Mutating a minibinder against L-dopachrome isomerase

The target was L-dopachrome isomerase from Bilateria, with this sequence: MPTLTINTNLPADKLPSDFLATTSKVVADSLGKPVSYVVVHINTDQVMSFGGSEELCAVANLYSIGCLSPKENKKHSAALFEHMKNTLGVKKDRMYINFFDVPATDVGYNGKTFAG

The starting minibinder was: MSLWQEYQERVDDLREIVQALEKIVKEGGESEFKGVIKEAFRILDEAQVVVDRLRRNPGNPKVDEEARREFERIMRQLEEVFKQF

Backbone model:
């Protein structure tokens, strides 16, 4: 059950109106999972810096039950950095993406966990 | 709570999750994932068979031991299927 969270100092009025939809598709396509199961959460207007600079930057966390092996993460990184650059203008050297492979016991949904 | 009651609760909970996921995939028109959903239900049906065997054989340590191994194997299969969701 993929979740992508993003924090950025991008102003809210610069966020493309279709960003949630296009980003959900990138995540789904990269992981090979249904787009209907993807959550994308972005916080704009954040007070943050990268390397001592307050110029445009971001930090993202991608959570998934599986599909986050070291080899796969190289693919996800390439796709997500290209997407962030093309849609928000975030330069590749001003963002980190953290990957969290989450066991089924640690993902709640519908009042349960995926381990039952 | 007895072993069969514990396992029944887990199967029921997971069936509700898979049913909710099925609804989302159907509403989203992502028919390519219907096979994964069907496999998840099939695995849950296998788990129910184990629960039913436990319920019919109360207080039998051999049945309990076999059911624990089988149920946990089945749950690991389901977790592998969830990696496709």
């Amino acid at each position: 059950m993929p979740t992508l969270t993003i924090n950025t100092n991008l102003p809210a009025d610069k966020l493309p109106s279709d960003f949630l939809a296009t980003t959900s598709k990138v995540v789904a396509d990269s992981l090979g999972k249904p787009v209907s199961y993807v959550v994308v959460h972005i916080n704009t207007d954040q007070v943050m810096s990268f390397g001592g600079s307050e110029e445009l930057c971001a930090v993202a966390n991608l959570y998934s039950i599986g599909c986050l092996s070291p080899k796969e993460n190289k693919k996800h990184s390439a796709a997500l950095f290209e997407h962030m650059k093309n849609t928000l203008g975030v330069k590749k050297d001003r963002m980190y993406i953290n990957f969290f492979d989450v066991p089924a016991t640690d993902v709640g949904y519908n009042g349960k966990t995926f381990a039952g | 709570m007895s072993l069969w009651q514990e396992y029944q609760e887990r199967v029921d909970d997971l069936r509700e999750i898979v049913q909710a996921l099925e609804k989302i995939v159907k509403e989203g028109g992502e028919s390519e994932f219907k096979g994964v959903i069907k496999e998840a239900f099939r695995i849950l049906d296998e788990a129910q068979v184990v629960v039913d065997r436990l319920r019919r054989n109360p207080g039998n340590p051999k049945v309990d031991e076999e059911a624990r191994r089988e149920f946990e194997r089945i749950m690991r299969q389901l977790e592998e299927v969830f990696k496709q969701f």

All structures and all effects of mutations described here came from computational prediction, not from measurement.

1. I17L left predicted binding about the same, so the starting sequence stayed the best design so far. In the binder's first helix, I17 lay against target Y109, K112 and F114. Leucine kept both aromatic neighbours but lost K112, while binder V25 picked up target P34. Either aliphatic side chain seemed able to cover the two rings.

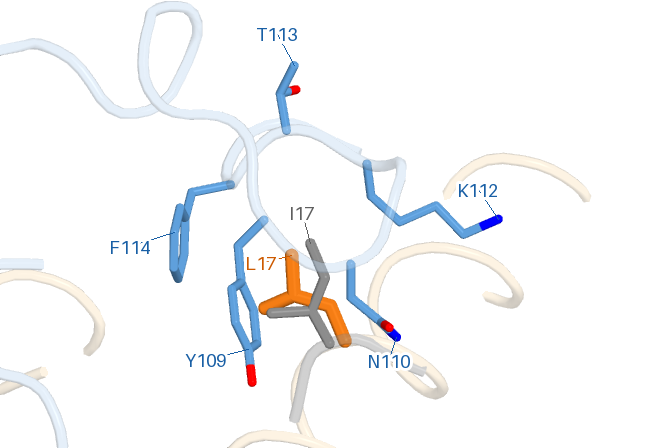
Binder mutation I17L, with the old side chain in gray, the new one in orange, and target residues including Y109, K112 and F114 in blue. Only one of the repeated predictions is pictured each time, with dashes for its possible hydrogen bonds; only those that persist from model to model count as bonds in the text.

2. I17T, L21Q and K83Y together were predicted to impair binding and were dropped. Binder L21 had touched target M1, Y37 and Y109, adjoining the patch under I17, and binder K83 had rested on target I65 and G66. The variant could not be placed reliably on the target. Making two hydrophobic positions polar was a plausible cause, but the tyrosine could also have contributed.

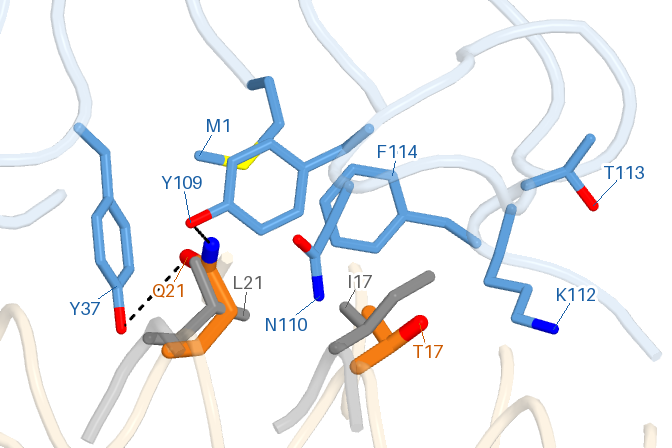
Binder mutations L21Q and I17T, with target M1, Y37, Y109, K112 and F114.

3. Combining R10L, D13E and E79T also impaired predicted binding. In the starting design, binder R10 and E79 hydrogen-bonded to the backbone of target A115 and A104, respectively, and binder D13 formed a salt bridge with target K112. A leucine side chain cannot hydrogen-bond, and threonine has less reach than glutamate. With no dependable model of this complex, however, the loss could not be traced to any one mutation.

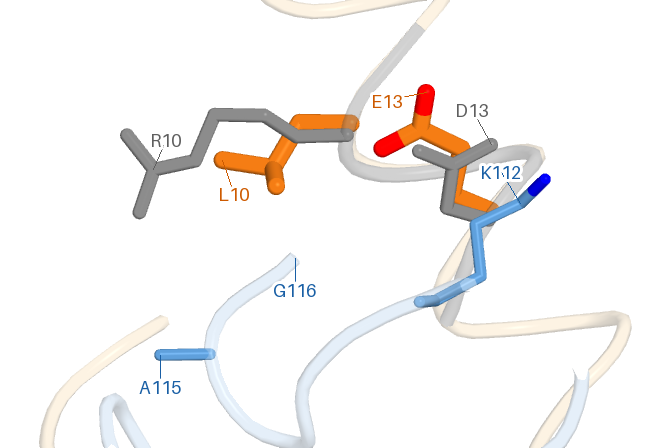
Binder mutations D13E and R10L beside target K112, A115 and G116.

4. E30D made no appreciable difference to predicted binding and was not kept. From a binder loop, E30 leaned on target P34 and hydrogen-bonded to the backbone of V35 and S36 and to the S36 side chain. The shorter aspartate retained everything except the V35 bond. These target residues begin a helix, where exposed backbone NH groups generally suit a carboxylate, which may explain why either acid served.

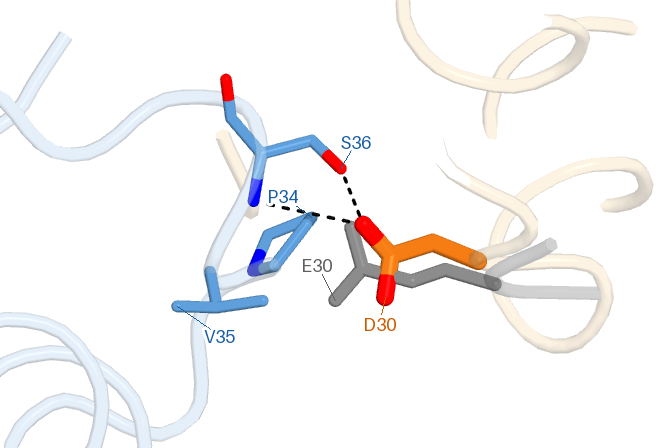
Binder mutation E30D with target P34, V35 and S36.

5. With F82V, predicted binding stayed level, and phenylalanine was retained. F82, in the binder's third helix, had contacted target F114, and valine touched both F114 and I65. Elsewhere, the hydrogen bonds from binder R10 and E79 to the target backbone disappeared. Apparently neither those bonds nor a ring at position 82 was indispensable.

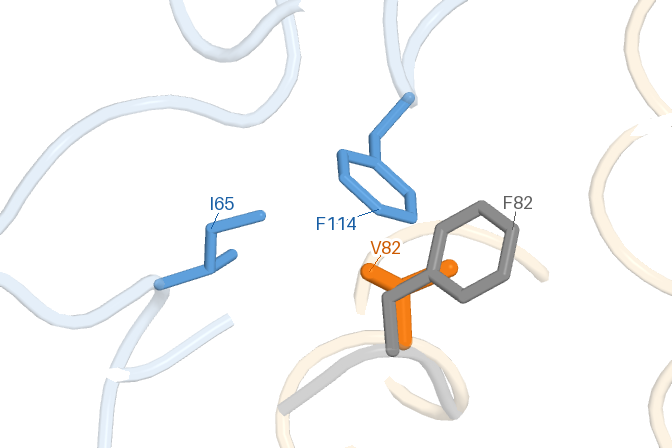
Binder mutation F82V near target I65 and F114.

6. E79H was predicted to be roughly neutral for binding and was not adopted. Like glutamate, histidine at this third-helix position sat against target A104, but its hydrogen bond went to the backbone of target F114 instead of A104. Binder L21 also gained contact with that phenylalanine. One polar attachment appeared to substitute for another.

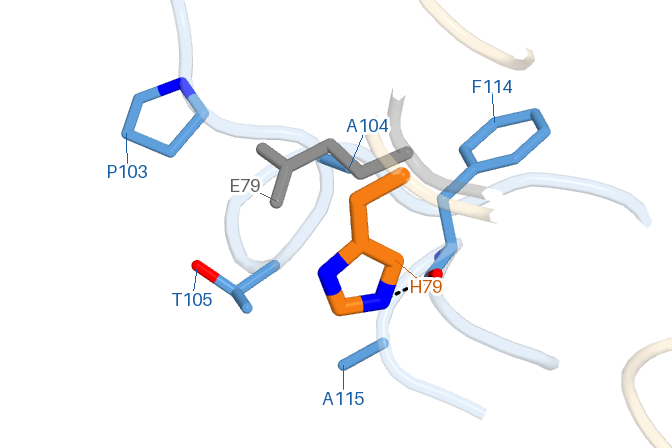
Binder mutation E79H with target P103, A104, F114 and A115.

7. The variant carrying E16R, E30G and F33L was predicted to impair binding and was discarded. It gave no trustworthy bound arrangement, leaving only the old contacts to reason from. Binder E16 had paired with target K112, which arginine would tend to repel. Glycine removed the carboxylate facing target V35 and S36, and leucine replaced a ring lying on target K33 and P34. Any of these could have mattered.

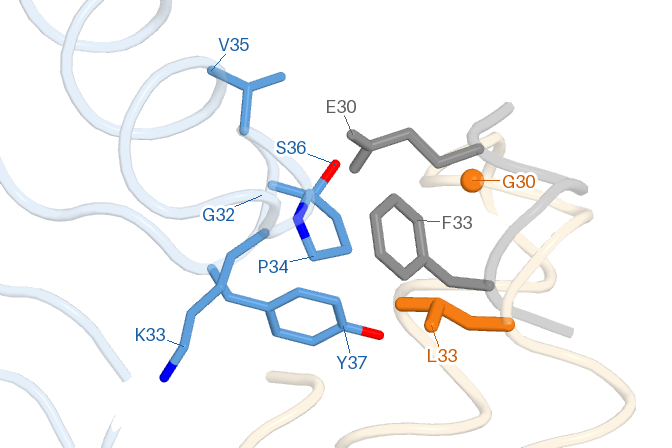
Binder mutations F33L and E30G along the target stretch from G32 to Y37.

8. On its own, E30F impaired predicted binding. Where this variant would sit was uncertain, but a phenyl ring cannot accept the hydrogen bonds that glutamate took from target V35 and S36. Since aspartate had been tolerated and glycine had been part of a losing combination, the likely requirement was a hydrogen-bond acceptor at the start of that target helix.

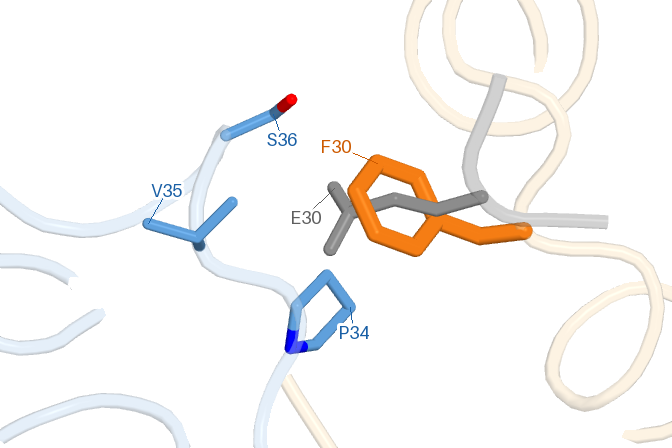
Binder mutation E30F next to target P34, V35 and S36.

9. E79A was likewise predicted to impair binding, so glutamate stayed. The mutation cut away the side chain that had touched and hydrogen-bonded to target A104, and no reliable complex emerged. The hydrogen bond alone was an unlikely explanation, because the F82V variant had lost it without penalty. Given that histidine was accepted, this position probably needed enough side chain to reach the target.

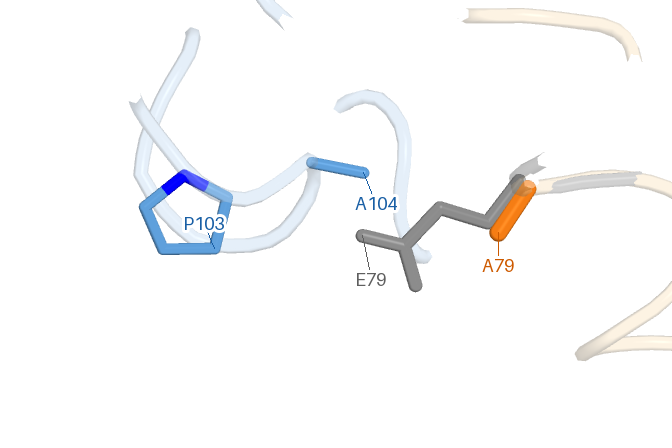
Binder mutation I37F is not shown here; the view is of E79A with target P103 and A104.

10. I37F had little effect on predicted binding and was not carried forward. In the binder's second helix, I37 only grazed target Y37, whereas phenylalanine made full contact. Binder L21 and V25 also gained target F114 and P34, respectively. The contacts did not explain why this extra packing brought no benefit.

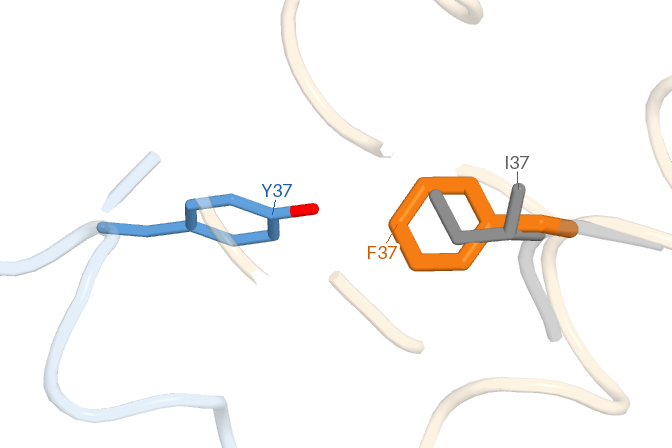
Binder mutation I37F beside target Y37.

11. Introducing I17F, A20L and F82E impaired predicted binding, and all three were rejected. Binder I17 and A20 had both touched target Y109, so enlarging them together may have crowded that ring. F82E meanwhile put a charge where a hydrophobic side chain had met target F114. Without a credible bound structure or separate tests of these mutations, the explanations could not be told apart.

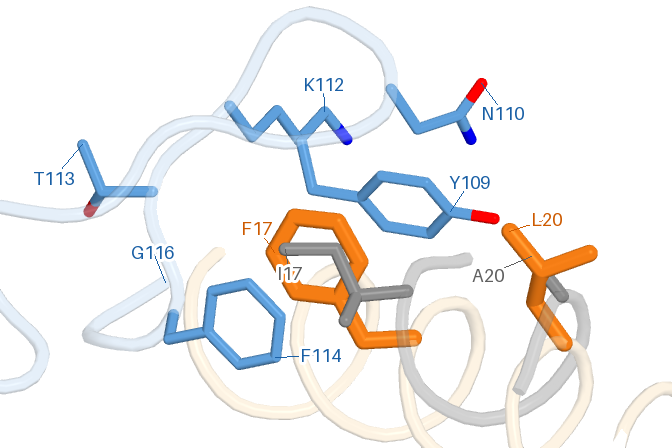
Binder mutations I17F and A20L with target Y109, K112 and F114.

12. Predicted binding was essentially unchanged by F33P, and the starting sequence remained the best design so far. Binder F33, in the second helix, had covered target K33 and P34, while proline reached only P34. Proline often disrupts helices but is easier to accommodate near their beginning, as it may have been here. The large ring seemed dispensable.

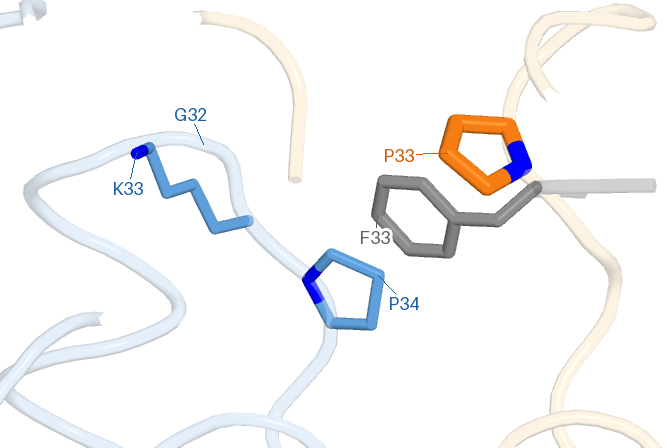
Binder mutation F33P with target G32, K33 and P34.

13. D13N, I24M and E30D together neither improved nor impaired predicted binding noticeably, and the set was not kept. Binder N13 stayed against target K112 and G116 without the salt bridge. Binder M24 held target Y37 but lost S36, and D30 again gave up the bond to target V35. Binder L21 also slipped away from target Y109. The flat result could have concealed opposing effects.

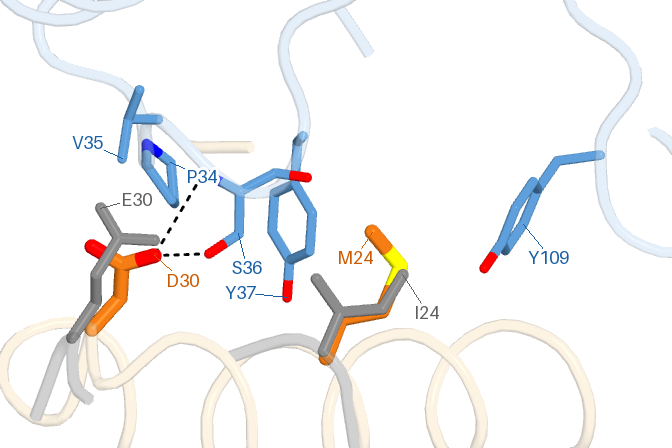
Binder mutations E30D and I24M with target P34, V35, S36 and Y37.

14. L14Y, A20Q and I24T were jointly predicted to impair binding and were set aside. Along the binder's first helix, L14 had nestled against target F114, A115 and G116, A20 against target Y109, and I24 against target S36 and Y37. The new contacts could not be modelled with confidence. As in variant 2, a nonpolar face had become more polar, though added bulk at positions 14 and 20 was another possible cause.

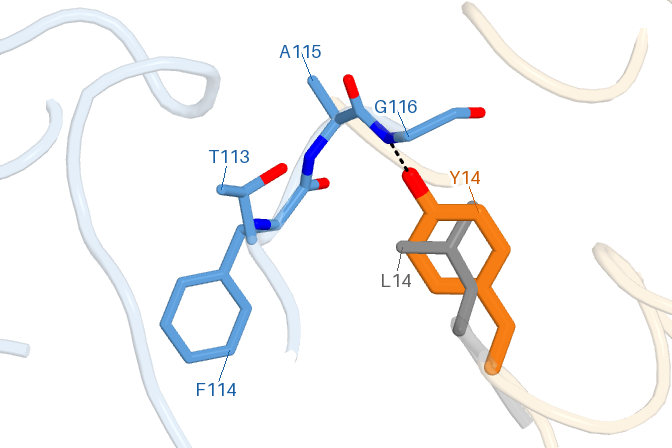
Binder mutation L14Y with target T113, F114, A115 and G116.

15. F85L was predicted to improve binding greatly, and this variant became the best design so far. At the binder's C-terminus, F85 had touched target M1 and Y37 while its backbone hydrogen-bonded to target K33. Leucine kept the Y37 and K33 interactions and formed a backbone-to-backbone hydrogen bond with M1. Binder V25 and F33 gained target P34 and G32, respectively, while binder L21 lost target Y109. The smaller side chain may have let the end of the binder settle better against the target's N-terminus.

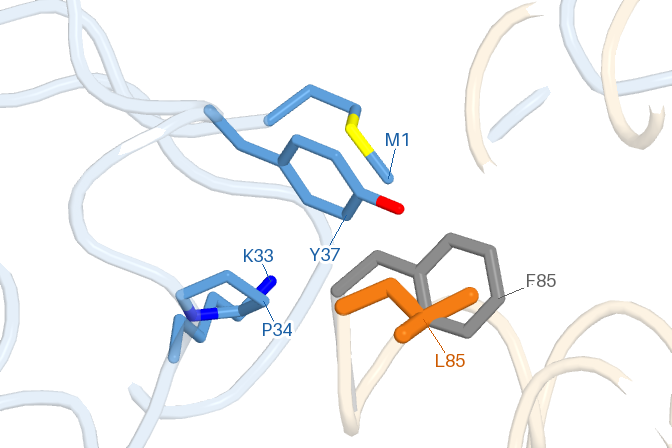
Binder mutation F85L among target M1, K33, P34 and Y37.

16. Adding I24L, V25I and L85I to that design left predicted binding about where it was, so none was retained. Binder L24 still touched target Y37 and traded packing on S36 for a hydrogen bond from its own backbone. Binder I25 kept valine's partners, and L21 regained target Y109. Binder I85 lay against target M1, P34 and Y37 but lacked leucine's backbone hydrogen bonds. Either the new contacts compensated, or those bonds were not the main reason for leucine's advantage.

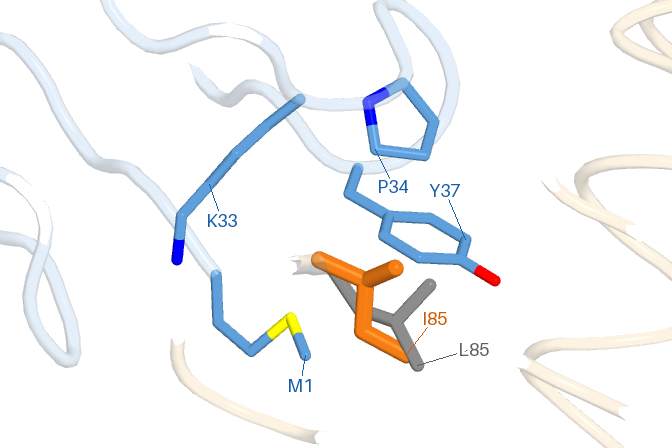
Binder mutation L85I among target M1, K33, P34 and Y37.

17. D13N, made alone on the F85L design, improved predicted binding and was carried forward. Asparagine preserved the contacts with target K112 and G116 but lost the salt bridge, so the contacts offered no clear reason for the gain. Binder E16 also paired with that lysine, perhaps making a second acid unnecessary. D13N had brought no net gain in variant 13, where it came with other mutations and position 85 was still phenylalanine.

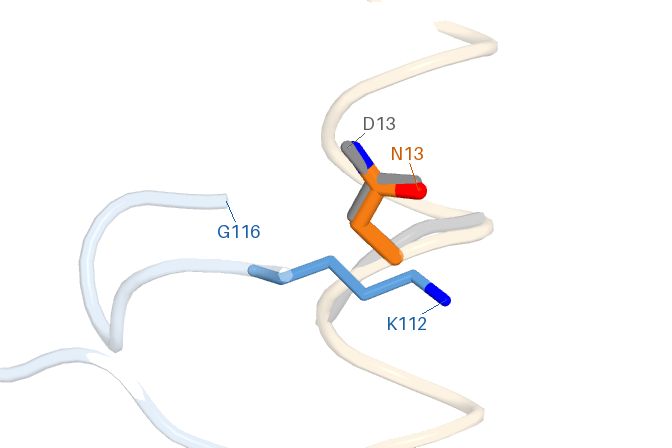
Binder mutation D13N beside target K112 and G116.

18. V25A, A47L and F82Y together were predicted to improve binding further, and all were kept. Binder Y82 still touched target F114, added M1 and A104, and hydrogen-bonded to the F114 backbone, while its own backbone bonded to target K33. Binder A25 lost target P34 and only brushed Y37, and position 47, in the second helix, had no lasting target contact before or after. Binder E30 and M75 gained packing against target S36 and A115, respectively, and binder K83 lost target I65. Tyrosine, which adds a hydroxyl to the ring, was a plausible contributor, but no variant isolated it.

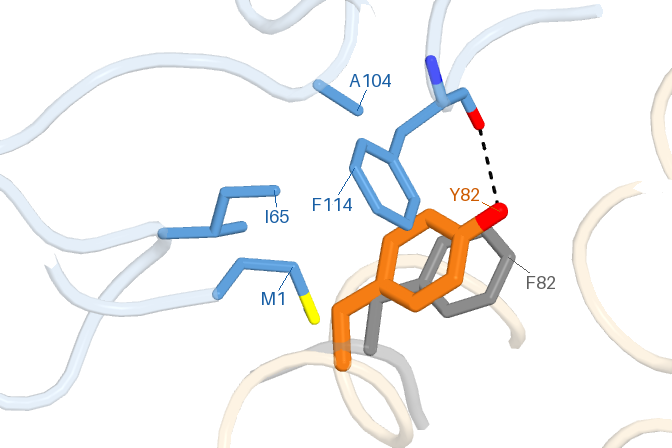
Binder mutation F82Y with target M1, I65, A104 and F114.

The best design overall was variant 18, carrying D13N, V25A, A47L, F82Y and F85L. Its interface was modelled with confidence, and it was predicted to bind far better than the starting design. Its sequence was: MSLWQEYQERVDNLREIVQALEKIAKEGGESEFKGVIKEAFRILDELQVVVDRLRRNPGNPKVDEEARREFERIMRQLEEVYKQL

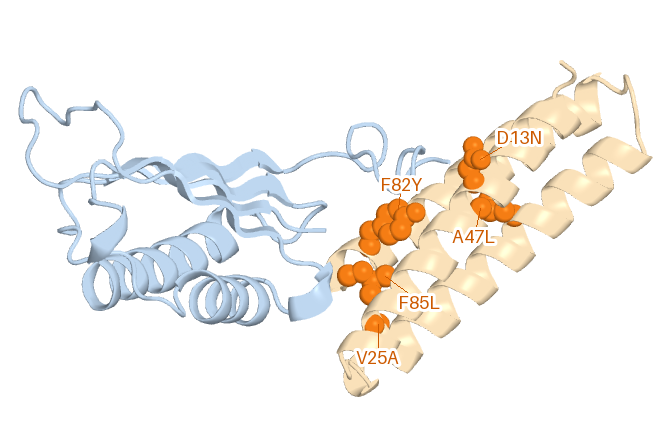
The whole final complex, with the target in pale blue, the binder in pale orange, and side chains that differ from the start as orange spheres.

For this target, the predictions favored a nonpolar face on the binder's first helix, with L14, I17, A20, L21 and I24 covering target Y37, Y109 and F114. Similar hydrophobic residues were tolerated at 17 and 24. At the polar edge of that face, the best design kept R10 and E16, and neutral asparagine was preferred to aspartate at 13 in the L85 background.

Elsewhere on the binder, they favored glutamate or aspartate at 30 to hydrogen-bond with target S36, and a polar side chain with some reach at 79, such as glutamate or histidine. The largest predicted gain came from leucine in place of phenylalanine at 85, beside target M1 and Y37. Position 82 accepted uncharged side chains able to pack against target F114, with tyrosine favored in the company of A25 and L47.

The predictions argued against phenylalanine at binder position 30 and alanine at 79. Less certainly, because these mutations came in groups, they also argued against making the first helix's nonpolar face more polar or much bulkier, and against placing a charge at 82.